The target is a BTB domain-containing protein from Nemorhina.

Target sequence: MHQQFILSRSCELTQASFDALNEMRKQNVLCDVTLLVNNMEIPGHKAVLASYSPYFCAMFTESQQDRIILQGVDPHALKLLIEYLYTSTLEINKENVVDLLTAANLLQLTDVRDACCDYLRTQ

Starting binder: SAKAKRREIYRRLYERVLELNADNGLTEEHRERLKEIYERLLDSDDDPVDFLNELQAIALEAQQ

Computed backbone of the complex, before any changes:
Amino acid sequence: MHQQFILSRSCELTQASFDALNEMRKQNVLCDVTLLVNNMEIPGHKAVLASYSPYFCAMFTESQQDRIILQGVDPHALKLLIEYLYTSTLEINKENVVDLLTAANLLQLTDVRDACCDYLRTQ
Amino acid sequence: SAKAKRREIYRRLYERVLELNADNGLTEEHRERLKEIYERLLDSDDDPVDFLNELQAIALEAQQ
Repeated sequence: MHQQFILSRSCELTQASFDALNEMRKQNVLCDVTLLVNNMEIPGHKAVLASYSPYFCAMFTESQQDRIILQGVDPHALKLLIEYLYTSTLEINKENVVDLLTAANLLQLTDVRDACCDYLRTQ
Repeated sequence: SAKAKRREIYRRLYERVLELNADNGLTEEHRERLKEIYERLLDSDDDPVDFLNELQAIALEAQQ
């Protein structure tokens, strides 16, 4: 009889790892990419960005760019989305929903795009 | 009304996209493509998917 013993970490422990990566991101520790939007620079980790965003996945697998100029998005909305990629938490409200929608559309974050559309439909 | 609310939302989206791209990357052709889809969107009850897809295509073209 084969009985494999599988240990799985809880969701809280996995999120603690990404929270630590988020703190490193904010301190520009071990970051390998910088996003440039207008006058704002947002450092990040390519592996985290690519794991959740098909846009970044395609970009980082096709080229070795470490400074990425992004146009047509609001820098504060982008910062919220980058933090969402690490934290799985995003507040959508009347003031940011349109800017989040345009930025999520660029990054191909369909869960956020759908949530923004749902917010607009119901609110 | 629900239709009036959706039209206001679509207007906000369209105007914000033009504002976010005022200094960067949109040719007159890009603006005309977005305007055409926006005008069709105003007559529909659908989510703004076609507009968002066109915006994404334009953004990729502008990054070339």

All structures and binding changes here are computer predictions, with nothing measured at the bench.

## The start of helix 1

What does Ala2→Pro do to a binder position with no steady target contact? It is predicted to improve binding, and this mutant becomes the parent, the design to beat. Pro2 makes no lasting contact either, so any effect is probably indirect. Elsewhere, binder Asn24 and Asn53 gain hydrogen bonds to target Gln71 and Asn105, while binder Leu52 meets target Thr102 and loses its backbone bond to Asn105.

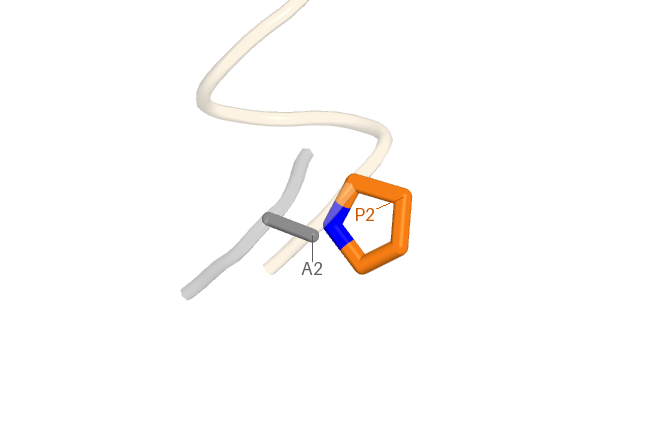
Ala2→Pro, with the old side chain gray and the new orange; target residues, blue in these close-ups, are too distant to appear. These views use one predicted model apiece and draw its polar contacts as dashes; a bond that most other predictions lack is treated as absent in the text.

## Two lysine and arginine sites

How does Lys5→Arg + Arg12→Met fare? Lys5 hydrogen-bonds to the backbone of target Arg121, while Arg12 bonds to that of Lys94 and leans on Val98. The pair is predicted to be advantageous and is carried forward. Arg5 now bonds to the target's Leu120 backbone, and Met12 keeps only the Val98 contact. Methionine plausibly suits that greasy neighbor, but neither substitution is tested alone.

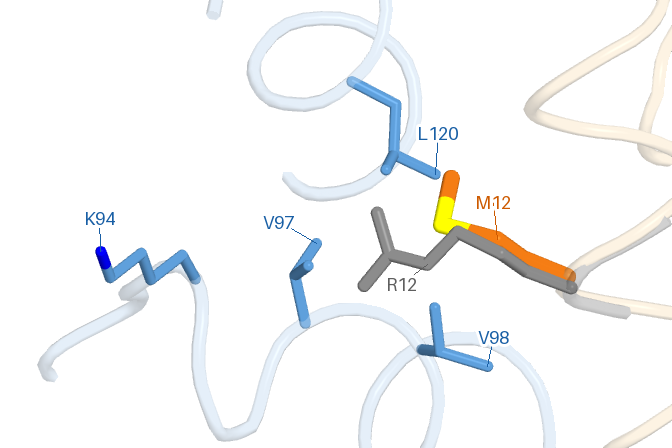
Arg12→Met beside target Lys94, Val97, Val98 and Leu120.

## Along helix 1 and beyond

What about Arg5→Gln + Ile9→Ser + Val17→Ile + Asn24→Tyr? Arg5 and Ile9 engage target Leu120, Val17 grazes Thr102, and the loop residue Asn24 bonds to Gln71. Predicted binding is weaker. Gln5 loses the backbone bond, Ser9 offers target Leu120 less nonpolar surface, and Tyr24 moves its hydrogen bond to target Asn38. A looser hold around Leu120 may be responsible.

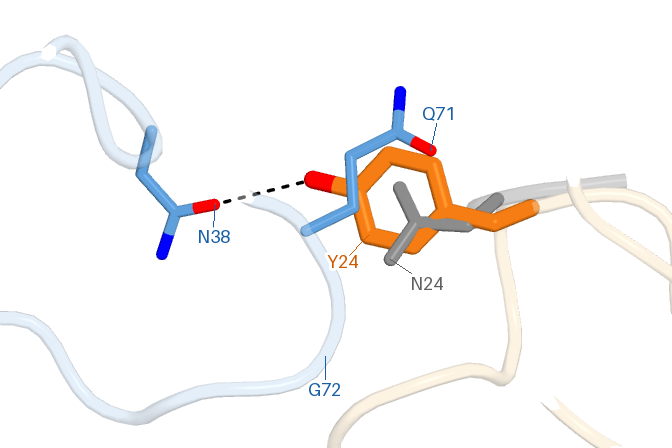
Asn24→Tyr with target Asn38, Gln71 and Gly72.

## Two sites on helix 3

What follows from Asn53→Asp + Leu60→Ile? Asn53 hydrogen-bonds to target Asn105, and Leu60 has no steady partner. The mutant is predicted to be severely damaging. Asp53 forms a salt bridge with target Arg113 and Ile60 reaches Tyr55, but binder Met12, Asn24 and Val49 lose contacts. The binder appears to shift, at a cost the new salt bridge does not cover.

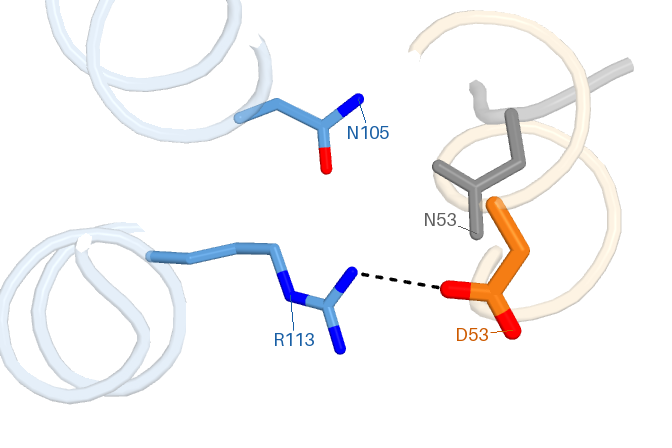
Asn53→Asp near target Asn105 and Arg113.

## Rearranging charges

Does Arg5→Lys + Met12→Arg + Asn24→Gly + Glu32→Lys matter? The first three old residues touch target Leu120, Val98 and Gln71 respectively, while Glu32 has no stable contact. Predicted binding hardly moves, so the parent stays. Lys5 bonds to the target's Leu120 and Arg121 backbones, Arg12 regains Lys94, and Gly24 only brushes Gln71. These positions seem flexible, though gains and losses could be cancelling.

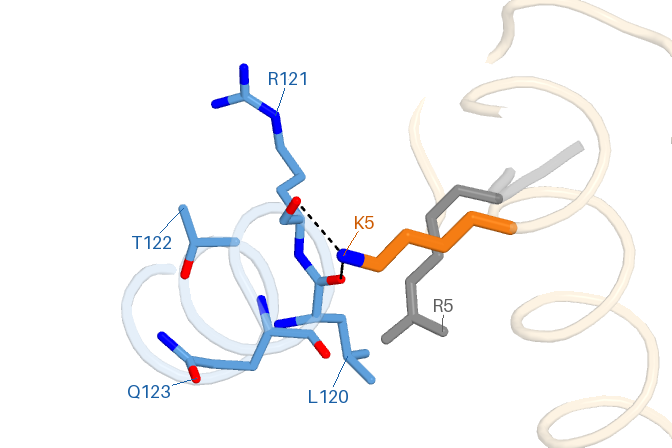
Arg5→Lys beside target Leu120, Arg121, Thr122 and Gln123.

## A pair of leucines

What happens with Leu20→Asn + Leu52→Ile? Leu20, on helix 1, lies against the target's Gly72–Asp74 loop, and Leu52, on helix 3, against Leu101, Thr102 and Asn105. Predicted binding is far weaker, with no reliable placement of the binder. Added polarity at 20 or altered branching at 52 could each spoil a close fit.

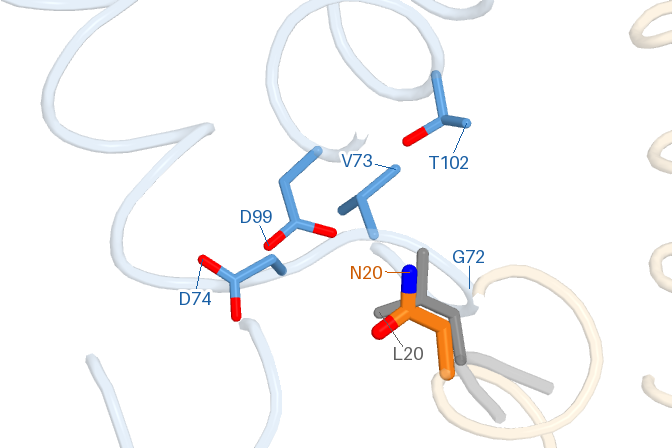
Leu20→Asn with target Gly72, Val73, Asp74, Asp99 and Thr102.

## Glutamines on helix 1

How does the binder take Arg16→Gln + Leu20→Gln? Arg16 forms salt bridges with target Asp74 and Asp99 and touches Val98, while Leu20 covers the adjoining loop. The pair is predicted to impair binding sharply, leaving the complex uncertain. Glutamine supplies neither a positive charge nor leucine's oily surface, and either loss could matter.

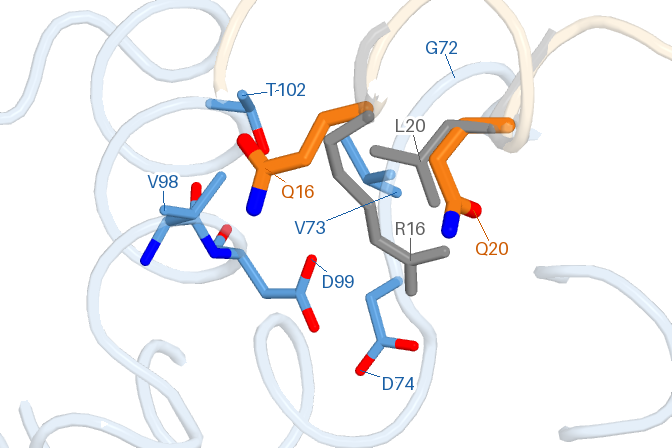
Leu20→Gln + Arg16→Gln, laid onto the parent's pose, near target Gly72–Asp74, Val98, Asp99 and Thr102.

## A ring and a shorter amide

What comes of Arg16→Tyr + Gln63→Asn? Arg16 pairs with the target's aspartates, and Gln63, at the end of helix 3, rests on target Gln71. This is predicted to be highly damaging, and no dependable binding arrangement emerges. Tyrosine cannot replace the salt bridges, making it the likelier cause.

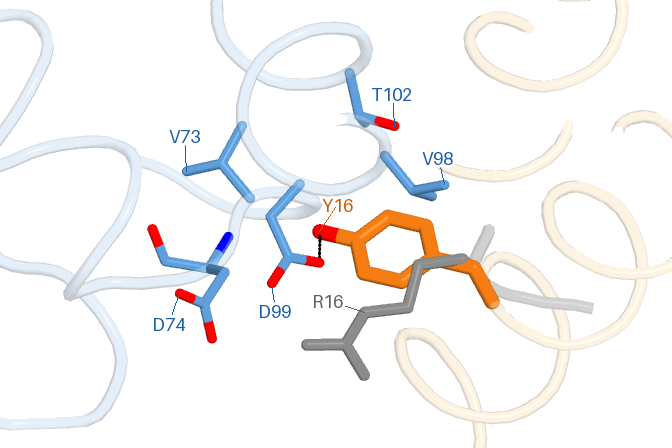
Arg16→Tyr among target Val73, Asp74, Val98, Asp99 and Thr102.

## Across helices 2 and 3

What does Lys35→Arg + Pro48→Ile + Ile58→Val + Leu60→Ile bring? Pro48 just skims target Cys117 and Arg121, and the others have no steady contacts. Predicted binding is stronger, making this the new parent. Ile48 nestles against target Cys117 and Arg121, Ile60 meets Leu106, and binder Asp47 gains a salt bridge to Arg121. Fuller nonpolar contact along helix 3 is a plausible reason, though the credit cannot be divided. Ile60 also appeared alongside Asp53, so it is evidently not harmful in every setting.

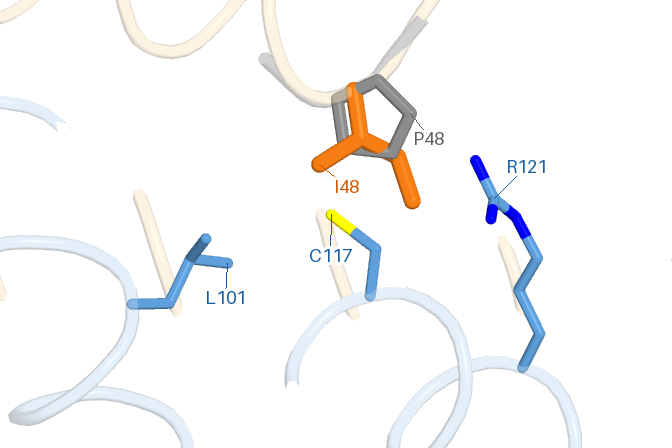
Pro48→Ile with target Leu101, Cys117 and Arg121.

## Polar sites on two helices

What is the effect of Arg16→Gln + Gln56→Ile? Arg16 holds target Asp74 and Asp99, while Gln56 bonds to Asn105 and the Thr102 backbone and touches Leu106. Predicted binding falls steeply, and the binder's position becomes unclear. The likely reason is that both helices lose polar anchors at once.

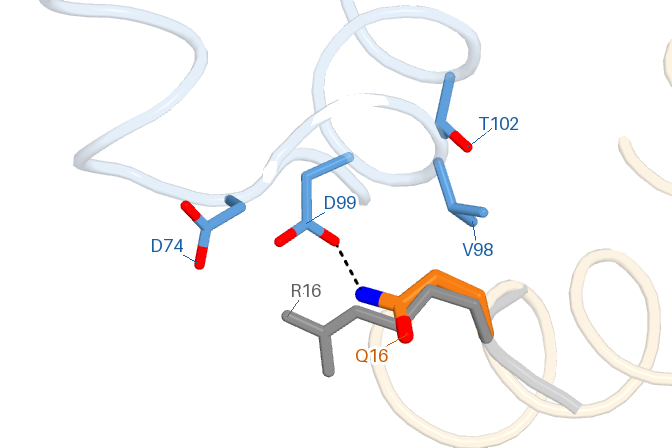
Arg16→Gln near target Asp74, Val98, Asp99 and Thr102.

## Serine at 53

Can Asn53→Ser stand in for the residue that bonds to target Asn105? It is predicted to be tolerated, without displacing the parent. Ser53 keeps that hydrogen bond, suggesting that a small, neutral polar group is enough.

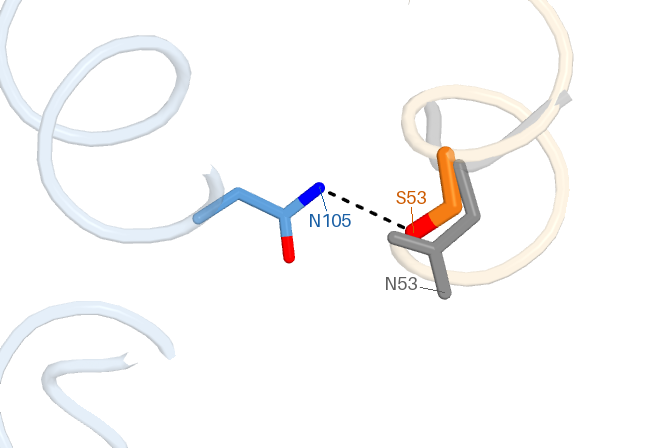
Asn53→Ser next to target Asn105.

## Glycine at 56

What does Gln56→Gly do, given glutamine's contacts with target Thr102, Asn105 and Leu106? On its own, it is predicted to impair binding. Gly56 only grazes Asn105, and binder Met12 and Asn24 lose their contacts as others form. The missing side chain probably helped seat the binder, and glycine may also loosen the helix.

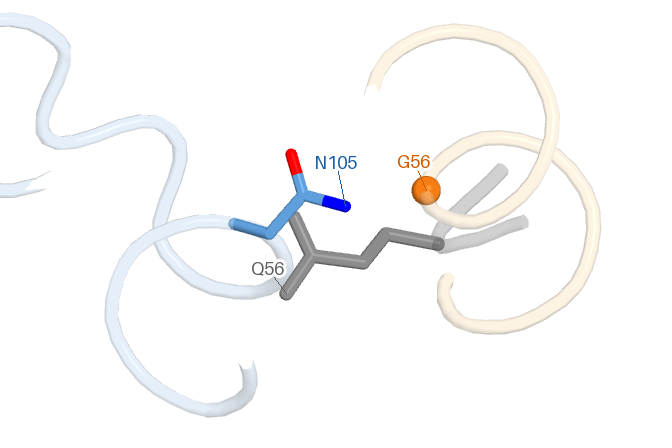
Gln56→Gly near target Asn105, with the parent laid onto the mutant's pose.

## The beginning of helix 3

How does Asp47→Gln + Val49→Asp + Leu52→Glu + Asn53→Thr turn out? Asp47 pairs with target Arg121, Val49 touches Arg113, Leu52 covers Leu101, Thr102 and Asn105, and Asn53 bonds to Asn105. Predicted binding is much weaker, with no trustworthy docking position. Burying a charge against target Leu101 looks costly, although the other substitutions may contribute.

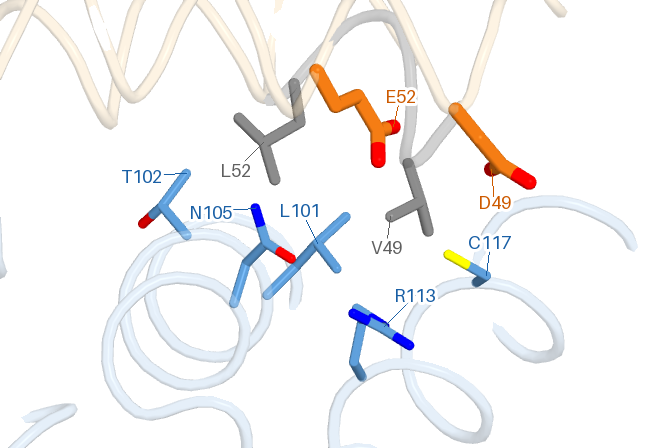
Leu52→Glu + Val49→Asp, laid onto the parent's pose, with target Leu101, Thr102, Asn105, Arg113 and Cys117.

## Facing the target loop

What about Leu20→Ile + Gln63→Asn, where the old residues touch target Gly72–Asp74 and Gln71 respectively? Predicted binding is essentially unchanged, and the parent remains. Ile20 still covers target Gly72 and Val73, and Asn63 still reaches Gln71. Similar size and chemistry seem sufficient, which also points to Tyr16 as the problem in the earlier Asn63 mutant.

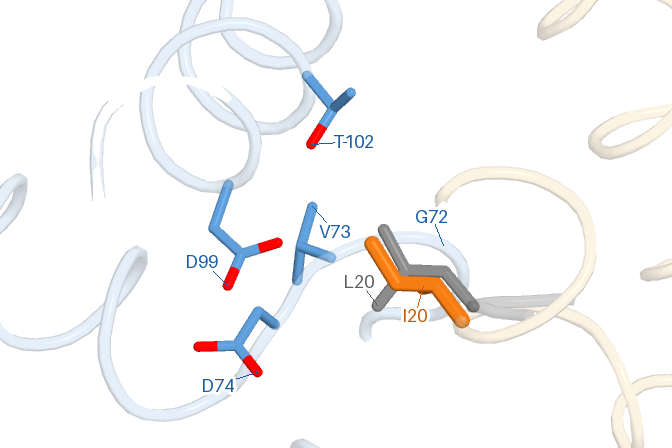
Leu20→Ile beside target Gly72, Val73, Asp74, Asp99 and Thr102.

## Longer side chains at 20 and 53

How does Leu20→Phe + Asn53→Lys fare? Leu20 sits on the target loop and Asn53 bonds to target Asn105. The pair is predicted to be very damaging, and the model cannot place the binder with assurance. Phenylalanine may crowd the loop, or lysine may be repelled by target Arg113.

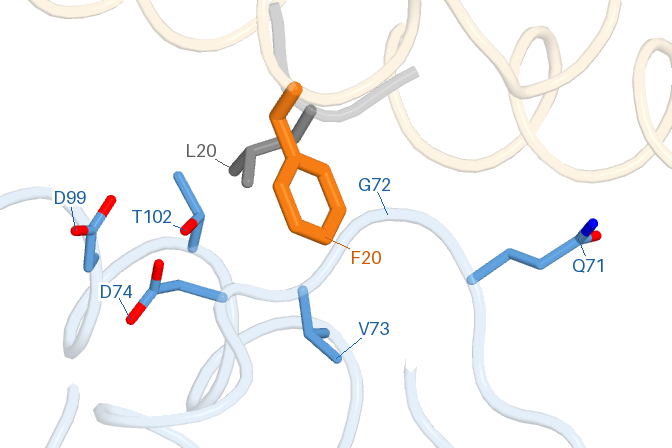
Leu20→Phe, laid onto the parent's pose, near target Gln71–Asp74, Asp99 and Thr102.

## Aromatics on helix 1

What does Met12→Trp + Leu13→Phe do at residues touching target Val98 and Leu101 respectively? It is predicted to be tolerated, with no advantage over the parent. Trp12 keeps Val98, and Phe13 spans target Val98, Leu101 and Leu120. However, the binder loses its Asp47 salt bridge and contacts with target Cys117 and Thr102, perhaps offsetting the broader coverage.

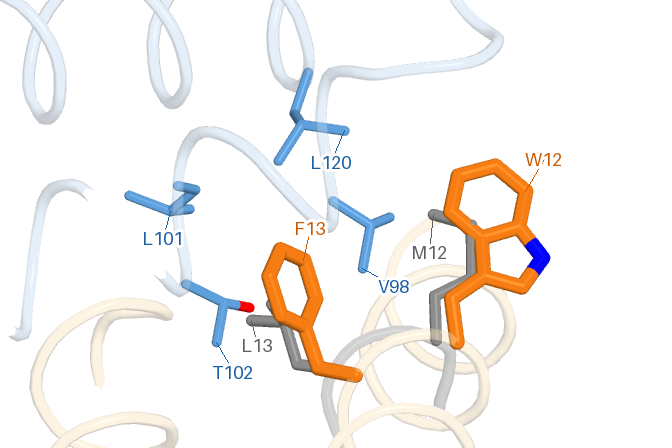
Leu13→Phe + Met12→Trp with target Val98, Leu101, Thr102 and Leu120.

## Histidine in the loop

Does Asn24→His matter, given asparagine's hydrogen bond to target Gln71? Predicted binding stays about level, so the substitution is not kept. His24 touches Gln71 without that bond, while binder Gln63 gains one to Gln71's backbone, possibly compensating.

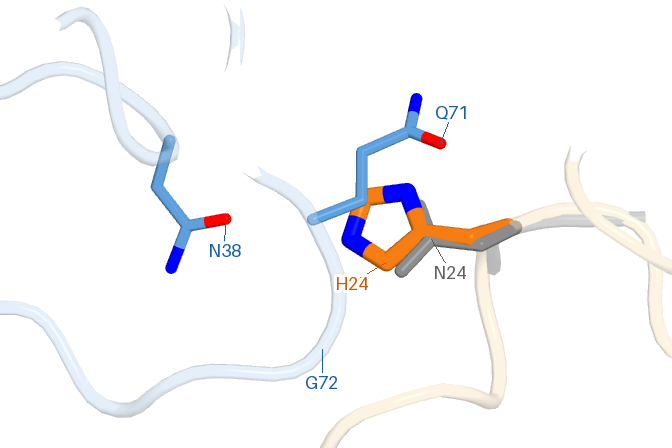
Asn24→His near target Asn38, Gln71 and Gly72.

## What the target wants

The best design carries Ala2→Pro + Lys5→Arg + Arg12→Met + Lys35→Arg + Pro48→Ile + Ile58→Val + Leu60→Ile. Its interface is modelled confidently, and its predicted binding is far stronger than the starting binder's.

Final binder: SPKARRREIYRMLYERVLELNADNGLTEEHRERLREIYERLLDSDDDIVDFLNELQAVAIEAQQ

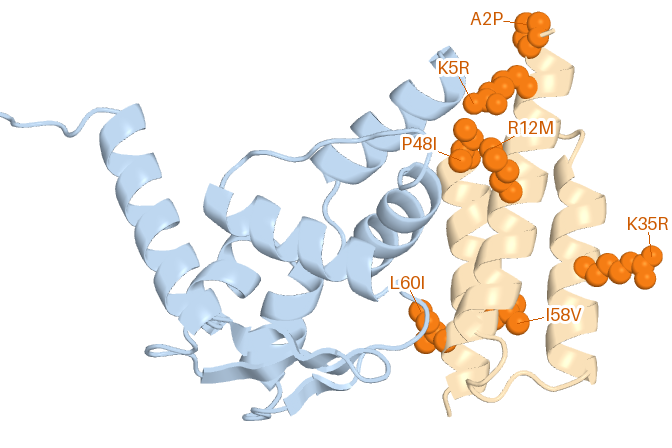
The final complex, target pale blue and binder pale orange, with side chains that differ from the start as orange spheres.

On binder helix 1, the predictions favor arginine at 16, facing target Asp74 and Asp99, and leucine or isoleucine at 20, against the Gly72–Val73 loop. Nonpolar residues at 9, 12 and 13 cover target Leu120, Val98 and Leu101, with room for variation at 12 and 13.

On helix 3, they favor leucine at 52 over target Leu101, a small neutral hydrogen-bonding residue at 53 for Asn105, and glutamine at 56 for Thr102 and Asn105. Isoleucines at 48 and 60 extend the contact to target Cys117 and Leu106. Binder positions 24 and 63 appear more forgiving.

The predictions argue against removing the charge at 16, placing polar or bulky residues at 20, charging 52 or 53, and stripping the side chain from 56. Only the last is tested in isolation, so the other warnings are inferences from combined substitutions.